The target is a cytosolic protein from a Candidatus Bathyarchaeota archaeon, or possibly one domain of it. Its binding site is a helical surface on which a hydrophobic patch lies beside acidic residues and leads into a polar, basic region.

The target sequence is: MFEEFSKEKLFDLLKAYARILQILDGFWFLTVEDKFGVDVATEIDRIAWENMASREAKILRETLGLKGENIETLTKTLENSPFMRIVKFEFEKKGENEAVLRIVECKPQMARVRSGRPVFPCKPVGLGYFKRFAETINPKIRVECLGCPPDPHPKEYWCAWRFRLEE

The starting design is a 69-residue minibinder: MEFIKTAKQARKAVAGFRFMVSVTEDQYRNGLIDEEDYEQARSAFEEALSEAKAALRELAKEEGVSAEN

The predicted pose of the binder on its target:
Amino acid sequence: MFEEFSKEKLFDLLKAYARILQILDGFWFLTVEDKFGVDVATEIDRIAWENMASREAKILRETLGLKGENIETLTKTLENSPFMRIVKFEFEKKGENEAVLRIVECKPQMARVRSGRPVFPCKPVGLGYFKRFAETINPKIRVECLGCPPDPHPKEYWCAWRFRLEE
Amino acid sequence: MEFIKTAKQARKAVAGFRFMVSVTEDQYRNGLIDEEDYEQARSAFEEALSEAKAALRELAKEEGVSAEN
Repeated sequence: MFEEFSKEKLFDLLKAYARILQILDGFWFLTVEDKFGVDVATEIDRIAWENMASREAKILRETLGLKGENIETLTKTLENSPFMRIVKFEFEKKGENEAVLRIVECKPQMARVRSGRPVFPCKPVGLGYFKRFAETINPKIRVECLGCPPDPHPKEYWCAWRFRLEE
Repeated sequence: MEFIKTAKQARKAVAGFRFMVSVTEDQYRNGLIDEEDYEQARSAFEEALSEAKAALRELAKEEGVSAEN
């Protein structure tokens, strides 16, 4: 079973699991949206992802054996979240206490647009998710949105987020 | 909540958040989340539900309709 798979096959399987999770999340959102409307679905989604962020950070930090509370610990933990497996992203390190995350390709948002659904207003959900994730690593890490739908964005990325450890 | 402008929108919000409180309770009952995660999630959805109910009471009164429908 898993013990017989190559490392490459296991990496592919992990990517497949993250993709399957994203698909299920999308079906949940669409079902809630169809039942209660997009505004209610969006607020439910925001709350759910905010709660998920703290749980994800705890699980991933423990799984990876990371004990630090600095920006490097945050970025190593966050880049292993299931969401980060289904997007193309880049981290720009700006010294020891700051990093910028850019989401270069956002497959969940692209899939929604392709299905004829309105653009998902990611900014409130992203703020809640990234803030809660970062704060779970260290309460002194601040998160700033540098741009996120529905904000205009350049062709190079969908959204960008600054993480800064204060003090 | 900024999107709640009518009693009808408030009713949908109440229904949606009540549903999510129930989902959260089921997750805990089925052992999918621990007590800490349960209390955090339940509190968040219950706060949203309370806000939606308050909005519904005000908007239904302003519109001359029942809060139930």

All structures, and all effects on binding, come from computational prediction rather than measurement.

At the start, the binder's first helix lays A15, F17, F19 and M20 across target W28, F36, E43 and I44, while F45 of its second helix covers target I44 and I47. In the N-terminal loop, M1 rests on target E43, and F3 on target D39, V40 and E43. At the polar end, binder D34 and D37 form salt bridges with target R55, binder E36 pairs with target K58, and binder Q40 hydrogen-bonds to target S54. Each candidate is made from the best binder so far, called the working design.

The first candidate, with K12Q and F17L in the first helix, is predicted to bind more weakly than the starting design. Position 12 only grazes target F36 and V40 with either residue. F17 lies against target E43 and I44, whereas leucine merely brushes I44 and I47. Lost aromatic surface is the likelier cause, although the edits are not separated.

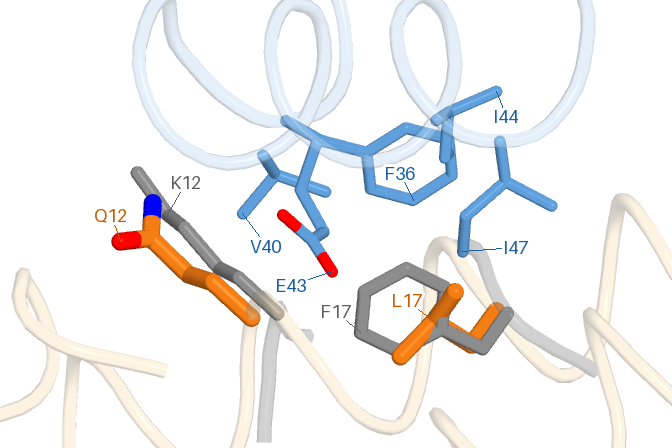
F17L and K12Q near target F36, V40, E43, I44 and I47, with old side chains in gray, new ones in orange and target residues in blue. These views use one predicted model apiece and draw its polar contacts as dashes; only those that persist from model to model count as bonds in the text.

For A44L, in the second helix, the computed result is a loss of binding relative to the working design. Alanine sits at the edge of target I47 and N51, and leucine settles onto I47. Binder Q40 gains a hydrogen bond to target R132, but M1 and F3 leave target E43, suggesting that the added bulk shifts the binder.

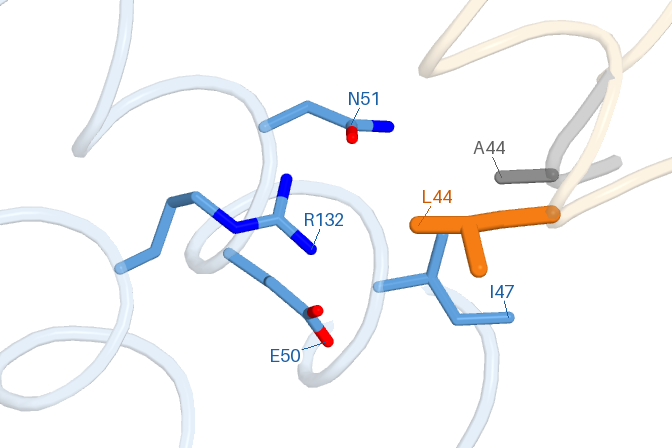
A44L beside target I47, E50, N51 and R132.

The prediction for M20R, in the first helix, is essentially unaltered binding. Arginine lies on target I44 as methionine does, plausibly through its aliphatic stem, while the salt bridge from binder E36 to target K58 disappears. The working design keeps methionine.

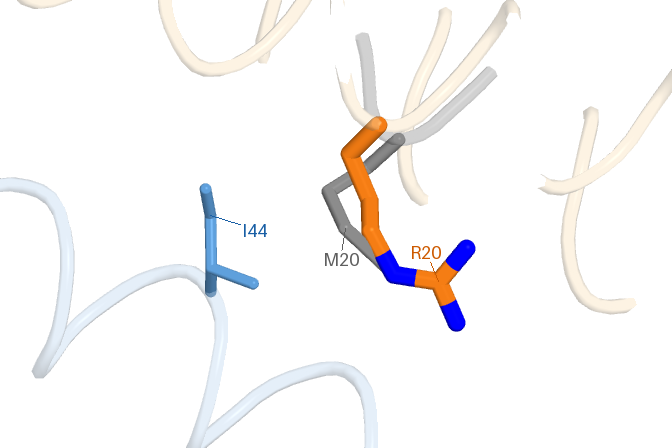
M20R beside target I44.

With F19L in the first helix, the modelled binder underperforms the working design. Phenylalanine spans target W28 and F36, but leucine reaches only F36. New contacts from binder Q40 to target R132 and from binder A41 to target N51 apparently cannot offset this, or the departure of M1 and F3 from target E43.

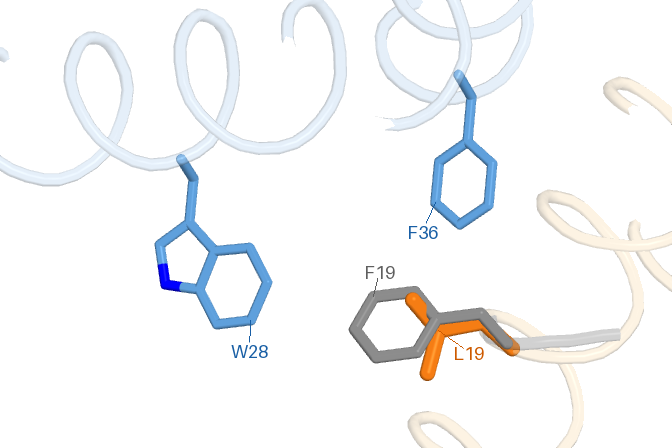
F19L beside target W28 and F36.

The candidate carrying I33L and A44S is predicted to bind more strongly than the working design. In the loop between the helices, L33 just reaches target R55, where isoleucine has no stable contact. S44 hydrogen-bonds to target N51, giving that amide a partner with little added bulk. This bond is a plausible source of the gain, though neither edit is tested alone. Both are carried forward.

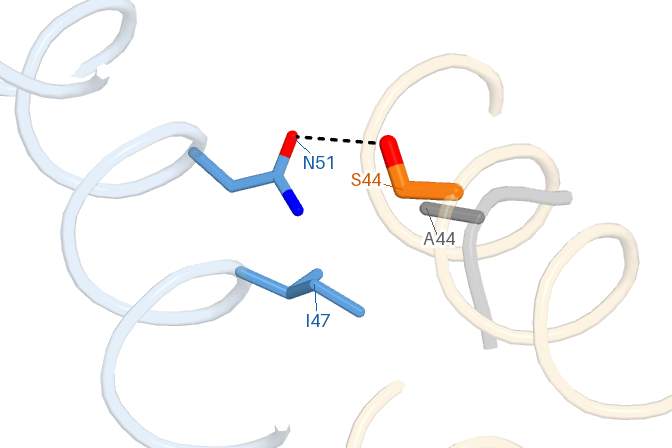
A44S beside target I47 and N51.

For N30M, in the first helix, the computed result is a gain in binding. Neither residue makes a lasting contact with the target, so the contacts do not explain the improvement. M30 joins the working design.

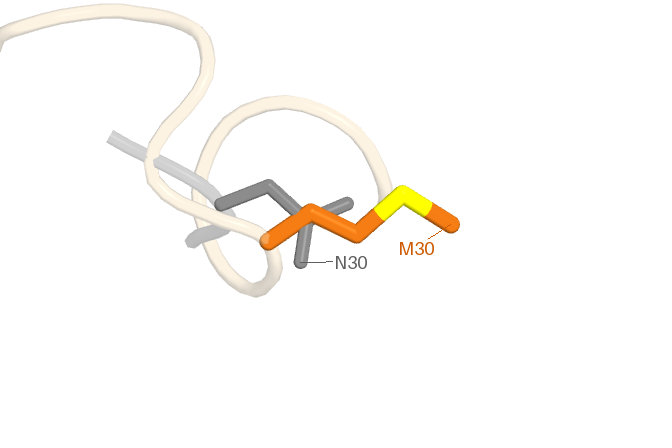
N30M, with no target residue close enough to be drawn.

The prediction for Q27N with Q40M is improved binding. Position 27, in the first helix, has no stable target contact before or after. In the second helix, Q40 by now hydrogen-bonds to target N51 and S54, and methionine replaces these bonds with packing against N51. A salt bridge that binder D37 has formed with target K58 is also lost. A flexible nonpolar chain may suit position 40, but the credit belongs to the pair, and both edits are kept.

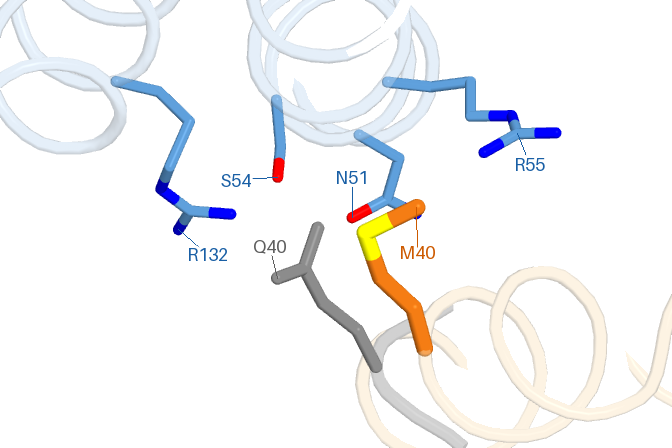
Q40M among target N51, S54, R55 and R132.

With M20Q in place, the binder is predicted to fall far short of the working design. Both side chains lie on target I44, so the contacts offer no explanation. Since arginine is tolerated in an earlier background, polarity alone is an unlikely cause; glutamine may simply present too short a nonpolar stretch to the isoleucine.

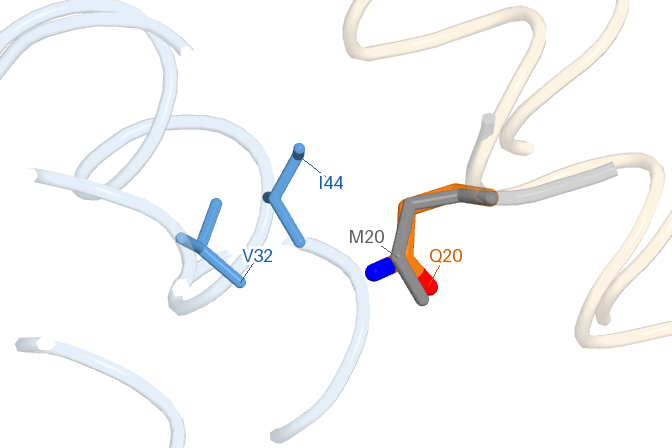
M20Q near target V32 and I44.

The candidate with F3Y and F45Y is a weaker predicted binder than the working design. Y45 preserves the packing on target I44 and I47. Y3 keeps target D39 but gives up V40 and E43, and binder M1 also leaves E43. The added hydroxyl may unseat the N-terminal loop, although a cost of placing another beside the target's isoleucines cannot be excluded.

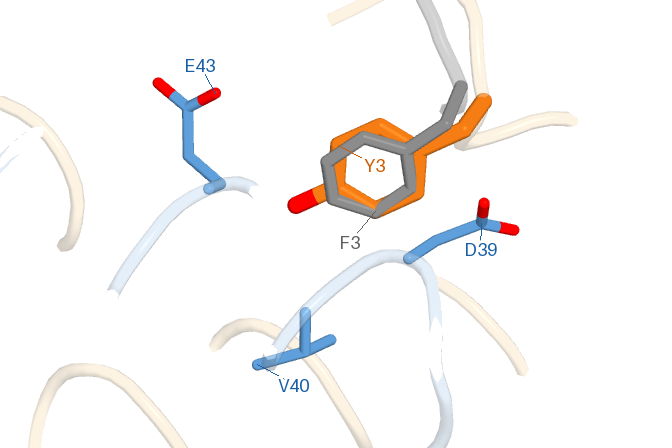
F3Y beside target D39, V40 and E43.

For D37Q with M40T, both in the second helix, the computed result is a large loss of binding. Q37 still lies against target R55, but a neutral hydrogen bond replaces the salt bridge. The short, branched T40 only skims target N51 and R132, without methionine's packing. Lost charge pairing and lost reach may both contribute.

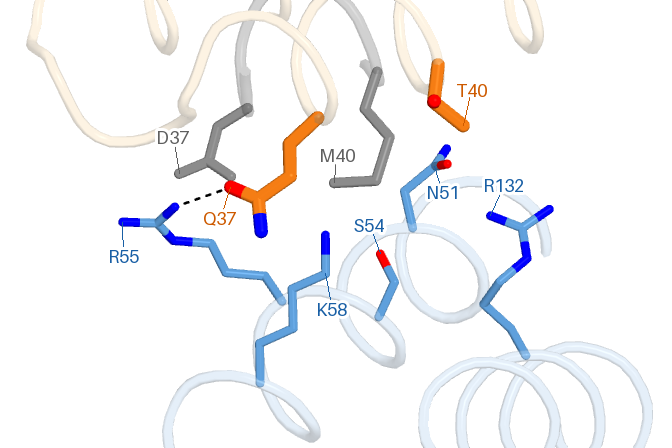
D37Q and M40T among target N51, S54, R55, K58 and R132.

The prediction for V23F with M40E is severely impaired binding. In the first helix, F23 rests on target W28, which valine scarcely reaches, while E40 exchanges packing on target N51 for a salt bridge with target R132. Both new contacts look favorable in isolation. Partial burial of the carboxylate or crowding by the ring may outweigh them.

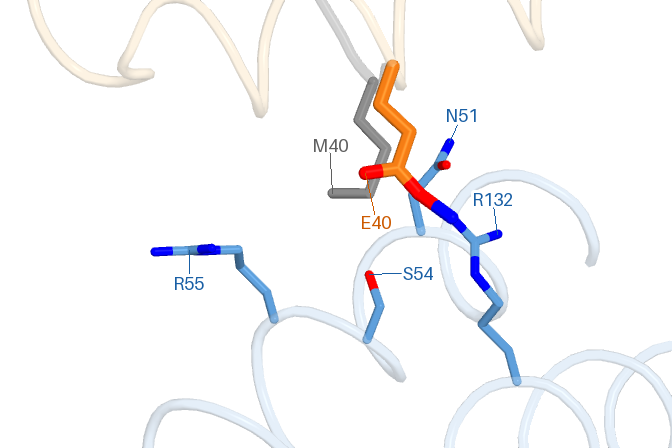
M40E among target N51, S54, R55 and R132.

With S44L in place, the modelled binder greatly underperforms the working design. Leucine trades the hydrogen bond to target N51 for packing on target I47. Binder D37 gains a salt bridge to target K58 and binder A41 meets target N51, but M1 leaves target E43. Leucine has now lost to both alanine and serine here, which suggests that the position needs a small residue.

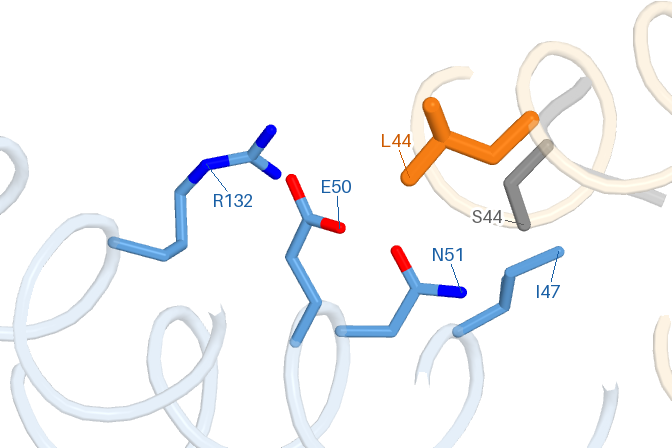
S44L beside target I47, E50, N51 and R132.

The candidate with A13F in the first helix and A48W in the second is predicted to bind far more weakly than the working design. The alanines lightly touch target V40 and I47, respectively; F13 covers target D39, V40 and E43, and W48 lies on I47. Binder Q9 and F17 gain contacts too, but F3 loses target D39 and V40, and M1 loses target E43. F13 seems to compete for surface that the N-terminal loop already occupies.

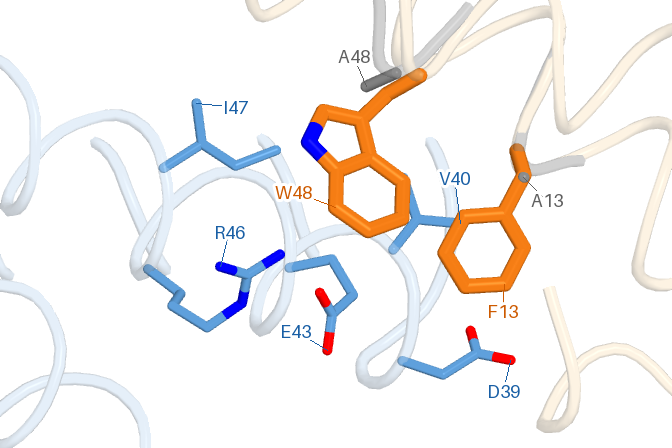
A13F and A48W near target D39, V40, E43, R46 and I47.

For F3L with D37Q, the computed result is a large loss of binding. The edits remove the ring that covers target D39, V40 and E43 and the charge that pairs with target R55. The binder cannot be placed reliably, so its new contacts are unknown and neither edit can be singled out.

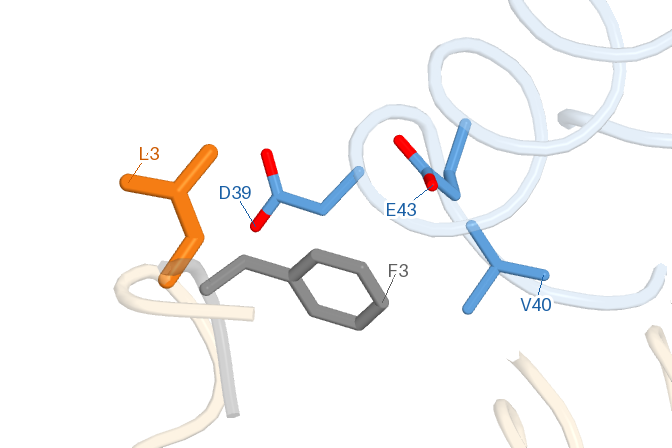
F3L with target D39, V40 and E43.

The prediction for G16V, in the first helix, is severely impaired binding. Glycine makes glancing contact with target F36, V40 and I44, and the valine variant has no dependable bound arrangement. The absence of a side chain probably lets the helix approach the hydrophobic patch, which a branched residue would obstruct.

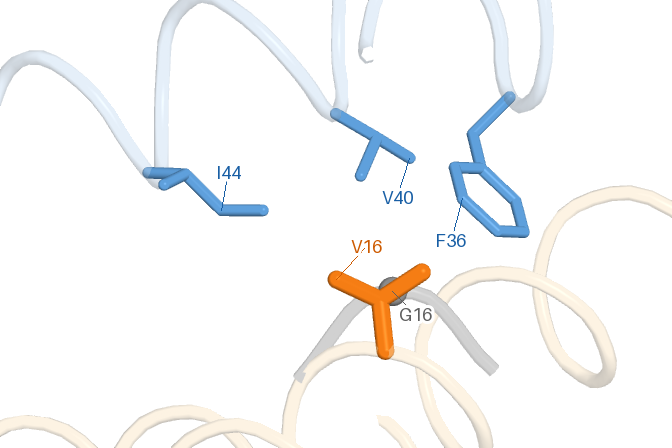
G16V with target F36, V40 and I44.

With A15L and D37W in place, the binder is expected to fall far below the working design. L15 rests on target F36 as alanine does. W37 lies against target M52 and R55 but forfeits the salt bridge, while binder A41 gains a backbone hydrogen bond to target N51. Every candidate that replaces D37 fares much worse, which points to its charge, although each also carries another edit.

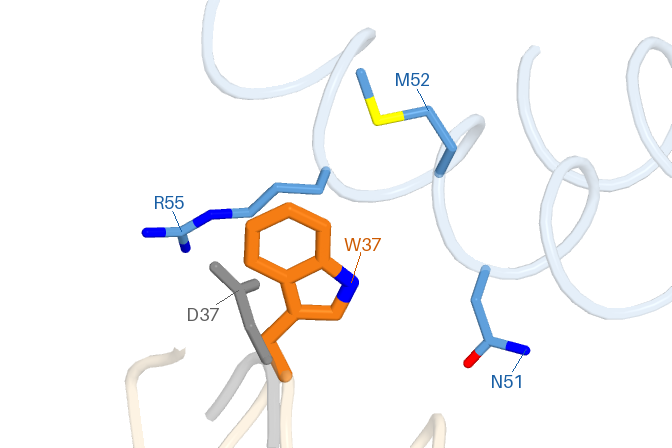
D37W beside target N51, M52 and R55.

The best design overall carries Q27N, N30M, I33L, Q40M and A44S. It is predicted to bind far better than the starting design, and its interface is modelled with confidence.

Its sequence is: MEFIKTAKQARKAVAGFRFMVSVTEDNYRMGLLDEEDYEMARSSFEEALSEAKAALRELAKEEGVSAEN

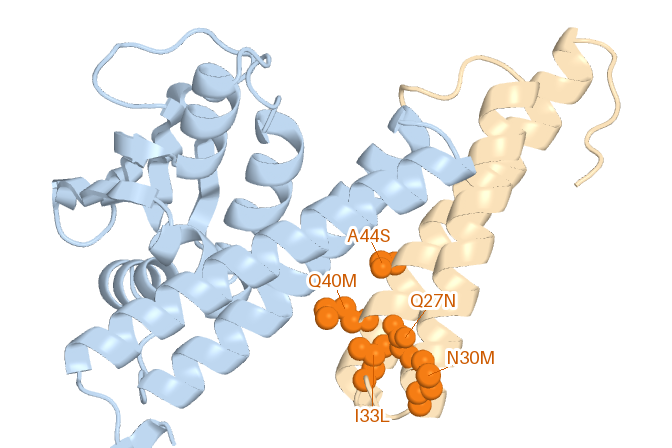
The final complex, with the target in pale blue, the binder in pale orange and side chains that differ from the start as orange spheres.

Against this target, the predictions favor a binder that covers the hydrophobic patch and its acidic rim with phenylalanines: F19 on target W28 and F36, F17 and F45 around target I44 and I47, and F3 on target D39, V40 and E43. Binder position 20 appears to need a long chain with a nonpolar stretch over target I44, and position 16 is best left as glycine. At the polar end, the favored arrangement has acidic residues at binder positions 34, 36 and 37 facing target R55 and K58, with methionine at 40 and a small hydrogen-bonding residue at 44 meeting target N51. The predictions disfavor shrinking the aromatic residues, adding bulk at 16 or 44, and combinations that remove the charge at 37. They also caution against larger side chains that gain local contact while dislodging the binder's N-terminal loop.